Side-chain replacements in an antibody Fv against a sulfite reductase gamma subunit-like protein

The target was the bacterial dissimilatory siroheme-sulfite reductase, gamma subunit-like protein.

Target sequence: MGYTIVALKEKIMEMYPEITQHGISVGLTFDEEKNAYIVKFEKGGQELITHLEKKDADDCMNNIKCVYLGVQVGQFIKNFQERK

Starting Fv, numbered sequentially along each chain: VH: QVQLVESGGGVVRPGRSLRLSCAASGFTFSSYAMNWVRQAPGKGLEWVAYISSNGSLKVYRDSVKGRFTISRDDSKNTLYLQMNSLRTEDTAVYYCAREYSLLGLVDGDIVDMGVWGLGTTVTVSS VL: DIVMTQSPLSLSVTPGEPASISCRSSQSLQSSRGLITLDWYLQKPGHSPQLLIYLDGLRASGVPDRFSGSGSGTEYTLKISRVEAEDVGVYYCMQINEYPLTFGQGTKLEIK

The two are predicted to dock like this:
């Protein structure tokens, strides 16, 4: 067994509070072929899709930060801030 | 309109097999994760298995792992539960349940169960 | 496995009176953001379960606002501000934090 996809999503939201602060939605689904989660960030009709390998997701659930996603979240937020 | 209808239940002896089906209608079946939940006579609800929307993640409760297989055929809008090596403790009403999605572009998979079928009865007895 | 414990296991309520059902988890379901990975379900007599409350405080579509969920840490409460005849049934909490998904044992609500 292990954590649910809902718990992983909540962990991501905990680690990157700027997601909620900027009104960004997060969706997760699992891709067996890549052994990874497909992570979708969305706001205002724009989206960013990236992958979080299962090992990194497991580390995130057991550790402090999801380093890979930090860059992606930051880039997505910059796109909206620069448009203003 | 959104509807789930289970079938395939019956009375069988221990050690035998049954295949449950859950026919879905009124929504895009391939977009939703699905669950099986059971309820023994006079007892509470017990989660059995989960399958993600794309079918790539399947999770089982320990007591059925290795005996039960959850699967889906999106072309037929049907969820399945193959139950092998049935035991008397598997006696229950079996419900299929669809995840509760708020919709929108970024819902992804979840495990909350927003739409439930009518149930099908499985009785395993000597 | 996360064990979910409900109390009371049954209650009788006069129509129009409030009702309160408690659920306790063997480990915290609350995140640092305050989100609680807990759902509430109602099974009316002779019917399939239906989702009432998800993530502790959010009402599912079509659920009247007399139903509310709250909690913190390992303690959660479903409240019905004014019980109606249609509220009769068995209420279950369920944690959605880890597999296996686990239900409480149920609380039967009856009208007096």
């Amino acid at each position: 067994m292990g954590y649910t996809i809902v718990a992983l999503k909540e962990k991501i939201m905990e680690m990157y509070p700027e997601i909620t602060q900027h009104g960004i939605s997060v969706g997760l689904t699992f891709d067996e072929e890549k052994n990874a989660y497909i992570v979708k960030f969305e706001k205002g009709g724009q989206e960013l899709i990236t992958h979080l390998e299962k090992k990194d997701a497991d580390d995130c659930m057991n550790n402090i930060k999801c380093v890979y996603l930090g860059v992606q979240v930051g880039q997505f937020i910059k796109n909206f801030q620069e448009r203003k | 309109q959104v509807q789930l209808v289970e079938s395939g239940g019956g009375v069988v002896r221990p050690g035998r097999s049954l295949r449950l089906s859950c026919a879905a209608s009124g929504f895009t079946f391939s977009s939703y994760a699905m669950n099986w939940v059971r309820q023994a006579p006079g007892k509470g609800l017990e989660w059995v298995a989960y399958i993600s929307s794309n079918g790539s993640l399947k999770v089982y409760r320990d007591s059925v792992k290795g005996r039960f297989t959850i699967s889906r055929d999106d072309s037929k809008n049907t969820l399945y539960l193959q139950m092998n090596s049935l035991r008397t403790e598997d006696t229950a009403v079996y419900y299929c349940a669809r995840e509760y999605s708020l919709l929108g572009l970024v819902d992804g998979d979840i495990v909350d169960m927003g739409v439930w079928g009518l149930g099908t009865t499985v009785t395993v007895s000597s | 496995d996360i064990v979910m414990t409900q109390s009371p296991l049954s209650l009788s309520v006069t129509p129009g009176e409030p009702a309160s059902i408690s659920c306790r988890s063997s480990q915290s379901l609350q995140s640092s953001r305050g989100l609680i990975t807990l759902d509430w379900y109602l099974q009316k007599p002779g019917h399939s379960p239906q989702l009432l409350i998800y993530l502790d405080g959010l009402r599912a579509s079509g659920v009247p606002d007399r139903f509310s969920g709250s909690g913190s840490g390992t303690e959660y409460t479903l409240k019905i501000s004014r019980v109606e005849a249609e509220d009769v049934g068995v209420y279950y909490c369920m944690q959605i934090n880890e597999y296996p998904l686990t239900f409480g044992q149920g609380t039967k609500l009856e009208i007096k």

Every structure and binding effect described here was computed rather than measured.

Step 1. Heavy-chain L105→Q, light-chain L35→H and light-chain N97→Q were together predicted to strengthen binding. Light-chain L35 in CDR-L1 had rested against the target's helical E10, and histidine kept that contact while adding a hydrogen bond, plausibly a better match for a carboxylate. Light-chain Q97 in CDR-L3 kept the backbone pairing with target T4 but lost a further hydrogen bond to it, and heavy-chain residue 105 in CDR-H3 gave up a marginal contact with target K40. No replacement could be credited alone, and all three entered the parent sequence.

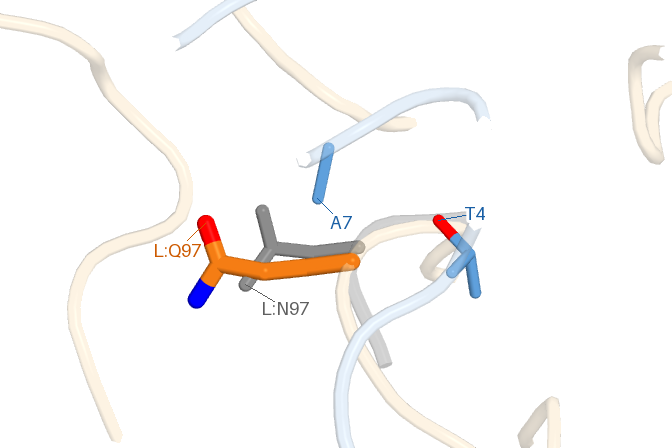
Light-chain N97→Q beside target T4 and A7, with the old side chain gray, the new one orange and target residues blue. Here and below, any dashes link polar atoms that lie close in one sampled model; the text goes by what most predictions agree on, which may be fewer bonds.

Step 2. For the light-chain Q97→L variant, the computed strength of binding grew. Leucine retained the backbone pairing with target T4 and restored the further hydrogen bond. Both used the antibody's main chain, so leucine may have acted by settling the loop. Light-chain S32 also exchanged its hydrogen bond to target E14 for bonds to the backbone of target E10 and K11, and came to lie against K11. This variant became the parent sequence.

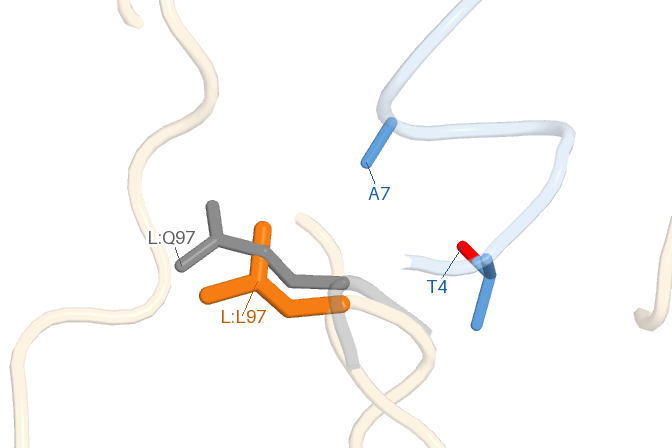
Light-chain Q97→L beside target T4 and A7.

Step 3. With heavy-chain D109→L, recognition of the target was expected to deteriorate sharply. This CDR-H3 aspartate had lain against target I5 and formed a main-chain hydrogen bond with the target strand at L28. The leucine variant could not be placed reliably on the target, so its contacts were unknown. Aspartate may have supported the loop shape needed for strand pairing, and it was retained.

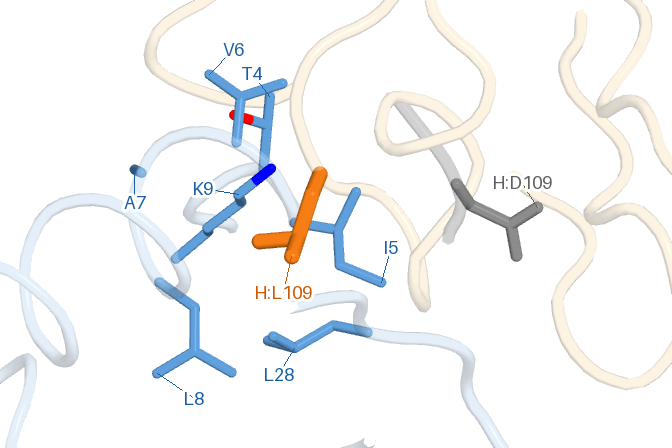
Heavy-chain D109→L, overlaid on the parent's pose, near target I5, V6 and L28.

Step 4. Heavy-chain V106→W, heavy-chain V111→S and light-chain H35→N seemed, in the prediction, to hurt binding badly. Heavy-chain V106 had made no stable contact, whereas tryptophan spread over target G27, L28, T29, I38 and K40. Light-chain N35 preserved histidine's interactions with target E10. However, heavy-chain residue 111 lost a glancing contact with target T4, and heavy-chain D109 no longer lay against target I5. These small losses did not readily explain so large a decline, but added contact had evidently not ensured a better design. The set was discarded.

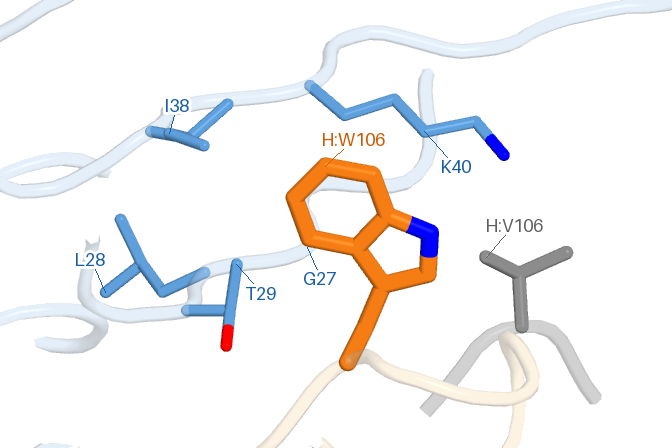
Heavy-chain V106→W, with the parent overlaid on the variant's pose, near target G27, L28, T29, I38 and K40.

Step 5. Introducing heavy-chain V106→G and D109→P greatly lowered the predicted affinity, and no dependable complex emerged. Proline lacks an amide hydrogen and restricts the backbone, so it may have disrupted the pairing of heavy-chain residue 109 with target L28. The valine had no stable contact to lose, although glycine could have loosened the loop. Neither replacement was kept.

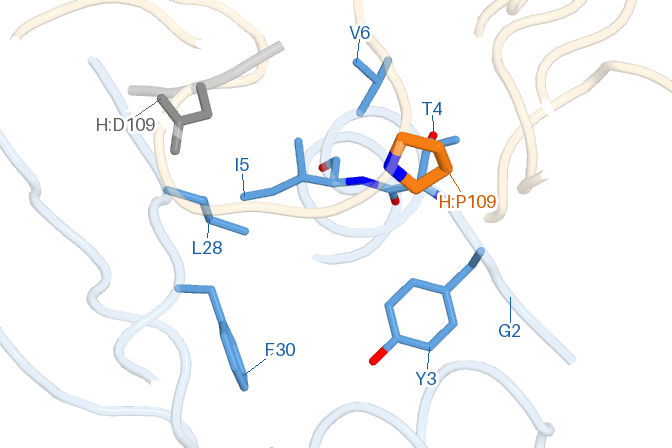
Heavy-chain D109→P, overlaid on the parent's pose, near target I5, L28 and F30.

Step 6. Judged against the parent sequence, heavy-chain D107→L with I110→S conferred improved binding in the model. Aspartate had only grazed target V26 and G27, while leucine settled across the target's strand residues S25, V26, G27, K40 and E42. The backbone and side-chain carbons there probably suited a nonpolar partner. Serine reduced isoleucine's packing against target V6 to faint contact with I5 and V6, and heavy-chain S56 gained a hydrogen bond to the backbone of target E32. The two replacements were not separated, and both were carried forward.

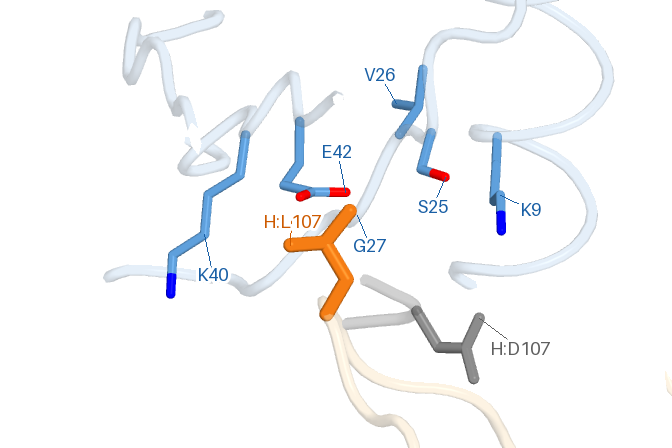
Heavy-chain D107→L beside target S25, V26, G27, K40 and E42.

Step 7. Light-chain Y99→T was predicted to weaken binding severely. The CDR-L3 tyrosine had lain along target Y3 and T4 while its backbone bonded to target G2. With threonine, the binding arrangement was uncertain. Since this replacement stood alone, the result suggested that a small, branched side chain could not substitute for the ring against the target's N-terminal loop. Tyrosine stayed.

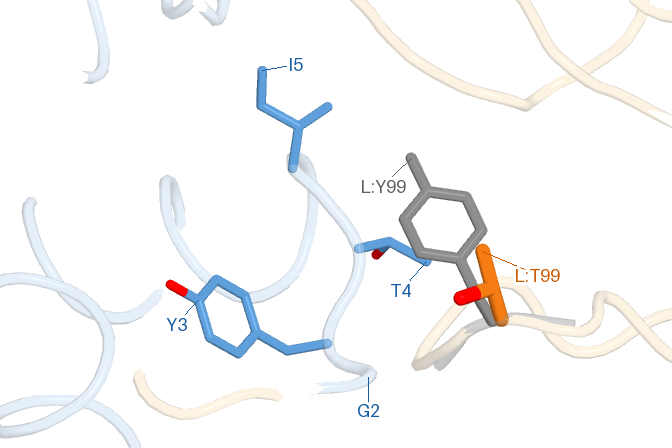
Light-chain Y99→T, overlaid on the parent's pose, near target G2, Y3, T4 and I5.

Step 8. For the variant combining heavy-chain N54→D, heavy-chain G108→P and light-chain I36→T, the computed strength of binding shrank greatly. Heavy-chain N54 in CDR-H2 had hydrogen-bonded to the backbone of target F30, heavy-chain G108 had skimmed target G27 to T29, and light-chain I36 had made no lasting contact. The variant yielded no trustworthy complex. Loss of asparagine's hydrogen-bond donor or stiffening of CDR-H3 could have contributed, but the cause remained unresolved, and the parent sequence stood.

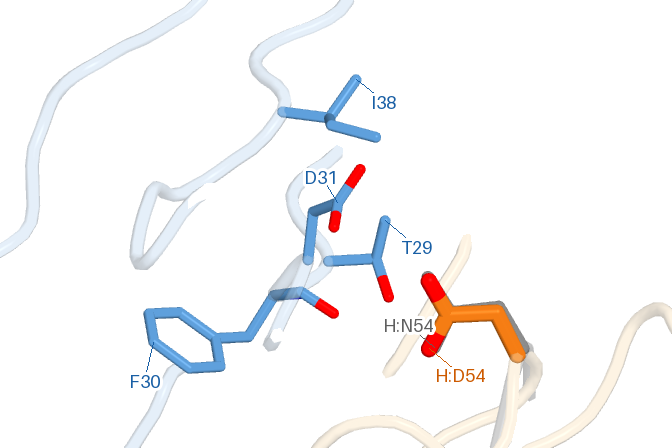
Heavy-chain N54→D beside target T29, F30, D31 and I38.

Step 9. With heavy-chain D109→M, recognition was expected to deteriorate steeply. The parent's contacts with target I5 and L28 could not be followed into the variant, whose placement was unreliable. A flexible hydrophobic side chain had thus fared poorly just as branched leucine had, suggesting that aspartate's short length or charge mattered. The replacement was dropped.

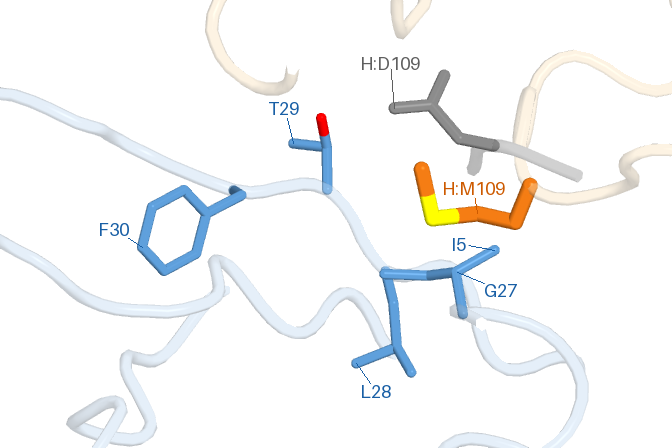
Heavy-chain D109→M beside target I5, L28 and T29.

Step 10. Heavy-chain L107→D with V111→A appeared to hurt modelled binding considerably. Leucine's broad contact with the target strands dwindled to a brush against G27, and heavy-chain S56 lost its bond to the backbone of target E32. Alanine kept a slight contact with target V6 but not T4, while light-chain I96 gained packing against V6. The outcome was consistent with a preference for leucine on the strands, although the alanine could also have contributed. Neither was adopted.

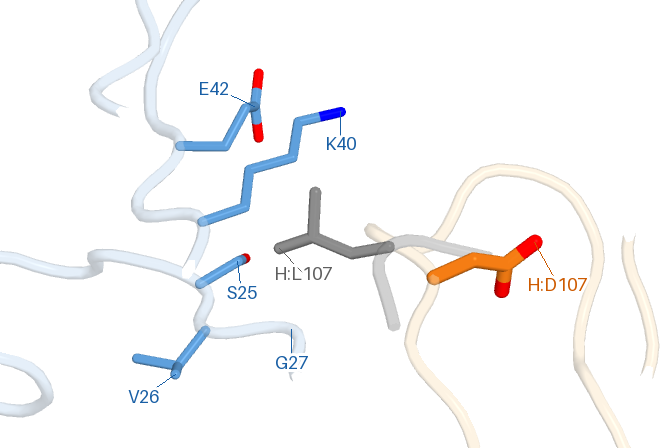
Heavy-chain L107→D beside target S25, V26, G27, K40 and E42.

Step 11. Introducing heavy-chain S56→G kept the predicted affinity about the same. This CDR-H2 serine had hydrogen-bonded to the backbone of target F30 and E32 and rested against F30, D31 and E32, whereas glycine only grazed F30 and E32. The contacts did not explain this tolerance, though exposed hydrogen bonds often yield little because water competes for them. The parent sequence retained serine.

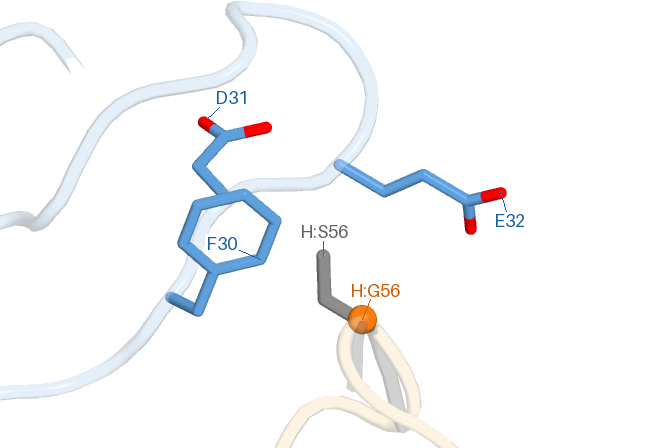
Heavy-chain S56→G beside target F30, D31 and E32.

Step 12. Relative to the parent sequence, heavy-chain S56→H with D109→K conferred greatly diminished binding in the model, which settled on no convincing arrangement. Histidine might have crowded serine's site at target F30 to E32, while lysine lengthened the side chain and reversed the charge beside target I5 and L28. Steps 3 and 9 suggested that losing the aspartate could have sufficed, so histidine's effect remained unknown. The pair was rejected.

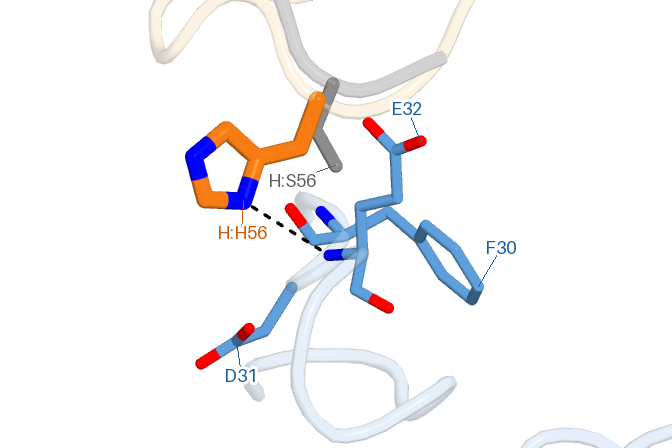
Heavy-chain S56→H beside target F30, D31 and E32.

Step 13. Heavy-chain V59→Y, G104→F and D109→F were predicted to weaken binding drastically. Of the original residues, only the aspartate had engaged the target steadily, at I5 and L28, and the variant could not be positioned with confidence. The result again fitted a need for aspartate, although added aromatic bulk at the other sites might also have distorted the loops. None was carried forward.

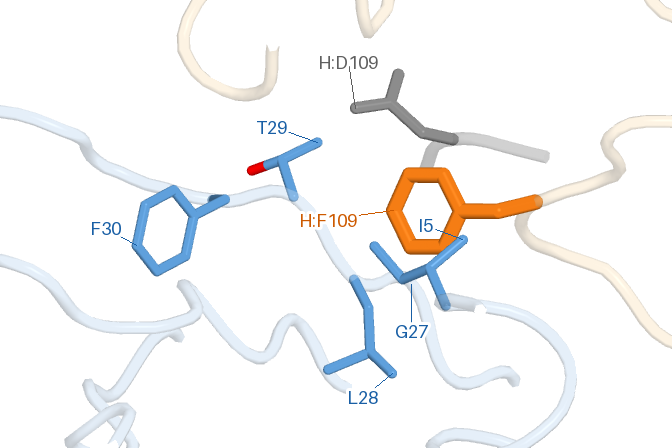
Heavy-chain D109→F beside target I5, L28 and F30.

Step 14. For the heavy-chain L107→D, S110→I and D112→S variant, the computed strength of binding fell sharply, and no reliable complex was obtained. The first two replacements undid step 6, removing the leucine that covered the target strands. Yet the sequence preceding step 6 had formed a defined complex and differed from this variant only at heavy-chain residue 112. That aspartate may therefore have supported CDR-H3 despite making no stable target contact. The parent sequence was unchanged.

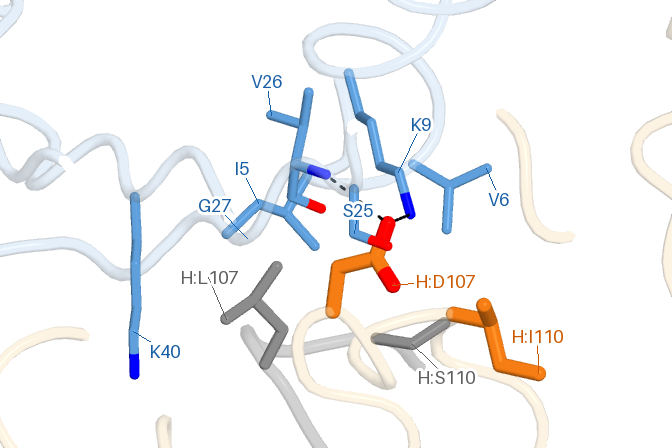
Heavy-chain L107→D and S110→I beside target I5, V6, S25, V26, G27 and K40.

Step 15. With heavy-chain L57→E, light-chain Y99→T and light-chain L101→F, recognition was expected to deteriorate severely. Heavy-chain L57 had rested on target F30, light-chain Y99 had held target G2 to T4, and light-chain L101 had just reached T4. The new contacts could not be established. Threonine had already been damaging alone, so any penalty from a charge beside F30 or a ring beside T4 was conjectural. All three were set aside.

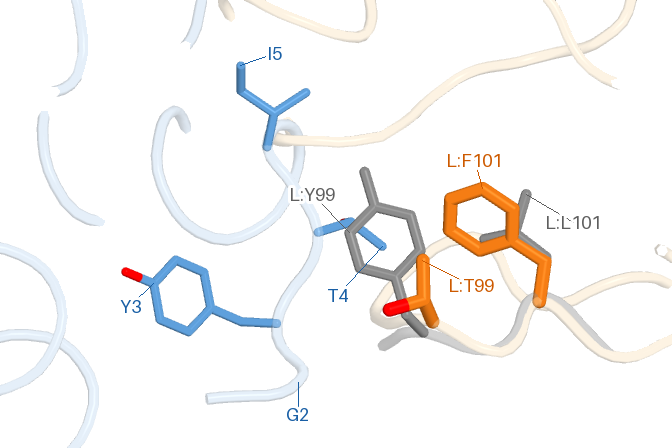
Light-chain Y99→T and L101→F, overlaid on the parent's pose, near target G2, Y3, T4 and I5.

Step 16. Heavy-chain L107→D with D109→P seemed to hurt predicted binding greatly and left the complex poorly defined. The pair removed the leucine lying across the target strands and constrained the backbone that had paired with target L28, probably disturbing neighbouring footholds of CDR-H3. Their separate effects were unknown, and neither was kept.

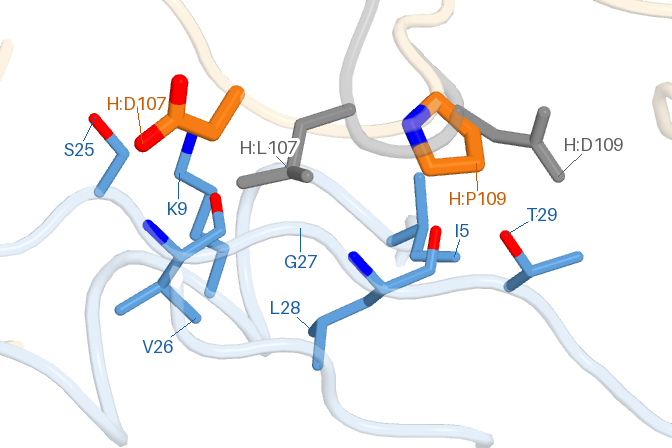
Heavy-chain L107→D and D109→P, overlaid on the parent's pose, near target I5 and S25 to T29.

The best design overall was that of step 6, which was predicted to bind far better than the start and had a confidently modelled interface. It carried heavy-chain L105→Q, D107→L and I110→S, with light-chain L35→H and N97→L.

Final sequence: VH: QVQLVESGGGVVRPGRSLRLSCAASGFTFSSYAMNWVRQAPGKGLEWVAYISSNGSLKVYRDSVKGRFTISRDDSKNTLYLQMNSLRTEDTAVYYCAREYSLLGQVLGDSVDMGVWGLGTTVTVSS VL: DIVMTQSPLSLSVTPGEPASISCRSSQSLQSSRGHITLDWYLQKPGHSPQLLIYLDGLRASGVPDRFSGSGSGTEYTLKISRVEAEDVGVYYCMQILEYPLTFGQGTKLEIK

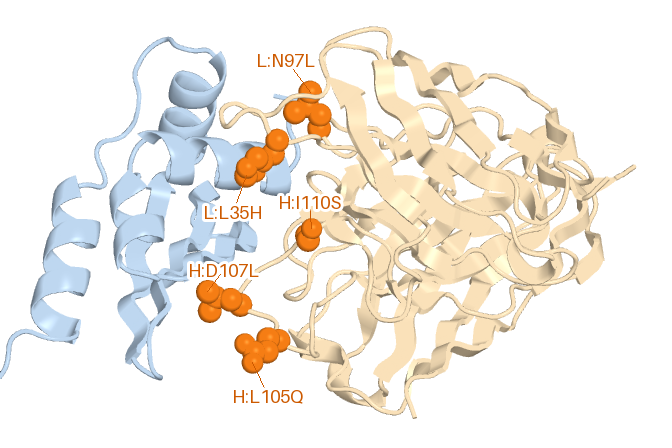
The final complex, with the target pale blue, the antibody pale orange and side chains differing from the start shown as orange spheres.

Along the target's strands, the predictions favored nonpolar leucine at heavy-chain position 107, though it was never varied alone, and aspartate at heavy-chain 109, with its backbone paired to target L28. Target F30 was met by a hydrogen-bond donor, heavy-chain N54, and a hydrophobic neighbour, heavy-chain L57. At the target's N-terminal loop, single replacements supported aromatic Y99 and aliphatic L97 in the light chain, both bonding through their backbones. The target's helical E10 was served by polar or positive light-chain residues: S31, H35 and the salt-bridging R33. Heavy-chain S56 could give way to glycine at little predicted cost.

The predictions argued most clearly against putting hydrophobic residues at heavy-chain 109 or threonine at light-chain 99. They also disfavored heavy-chain combinations that placed proline or lysine at 109, returned aspartate to 107, shortened V111 or removed D112.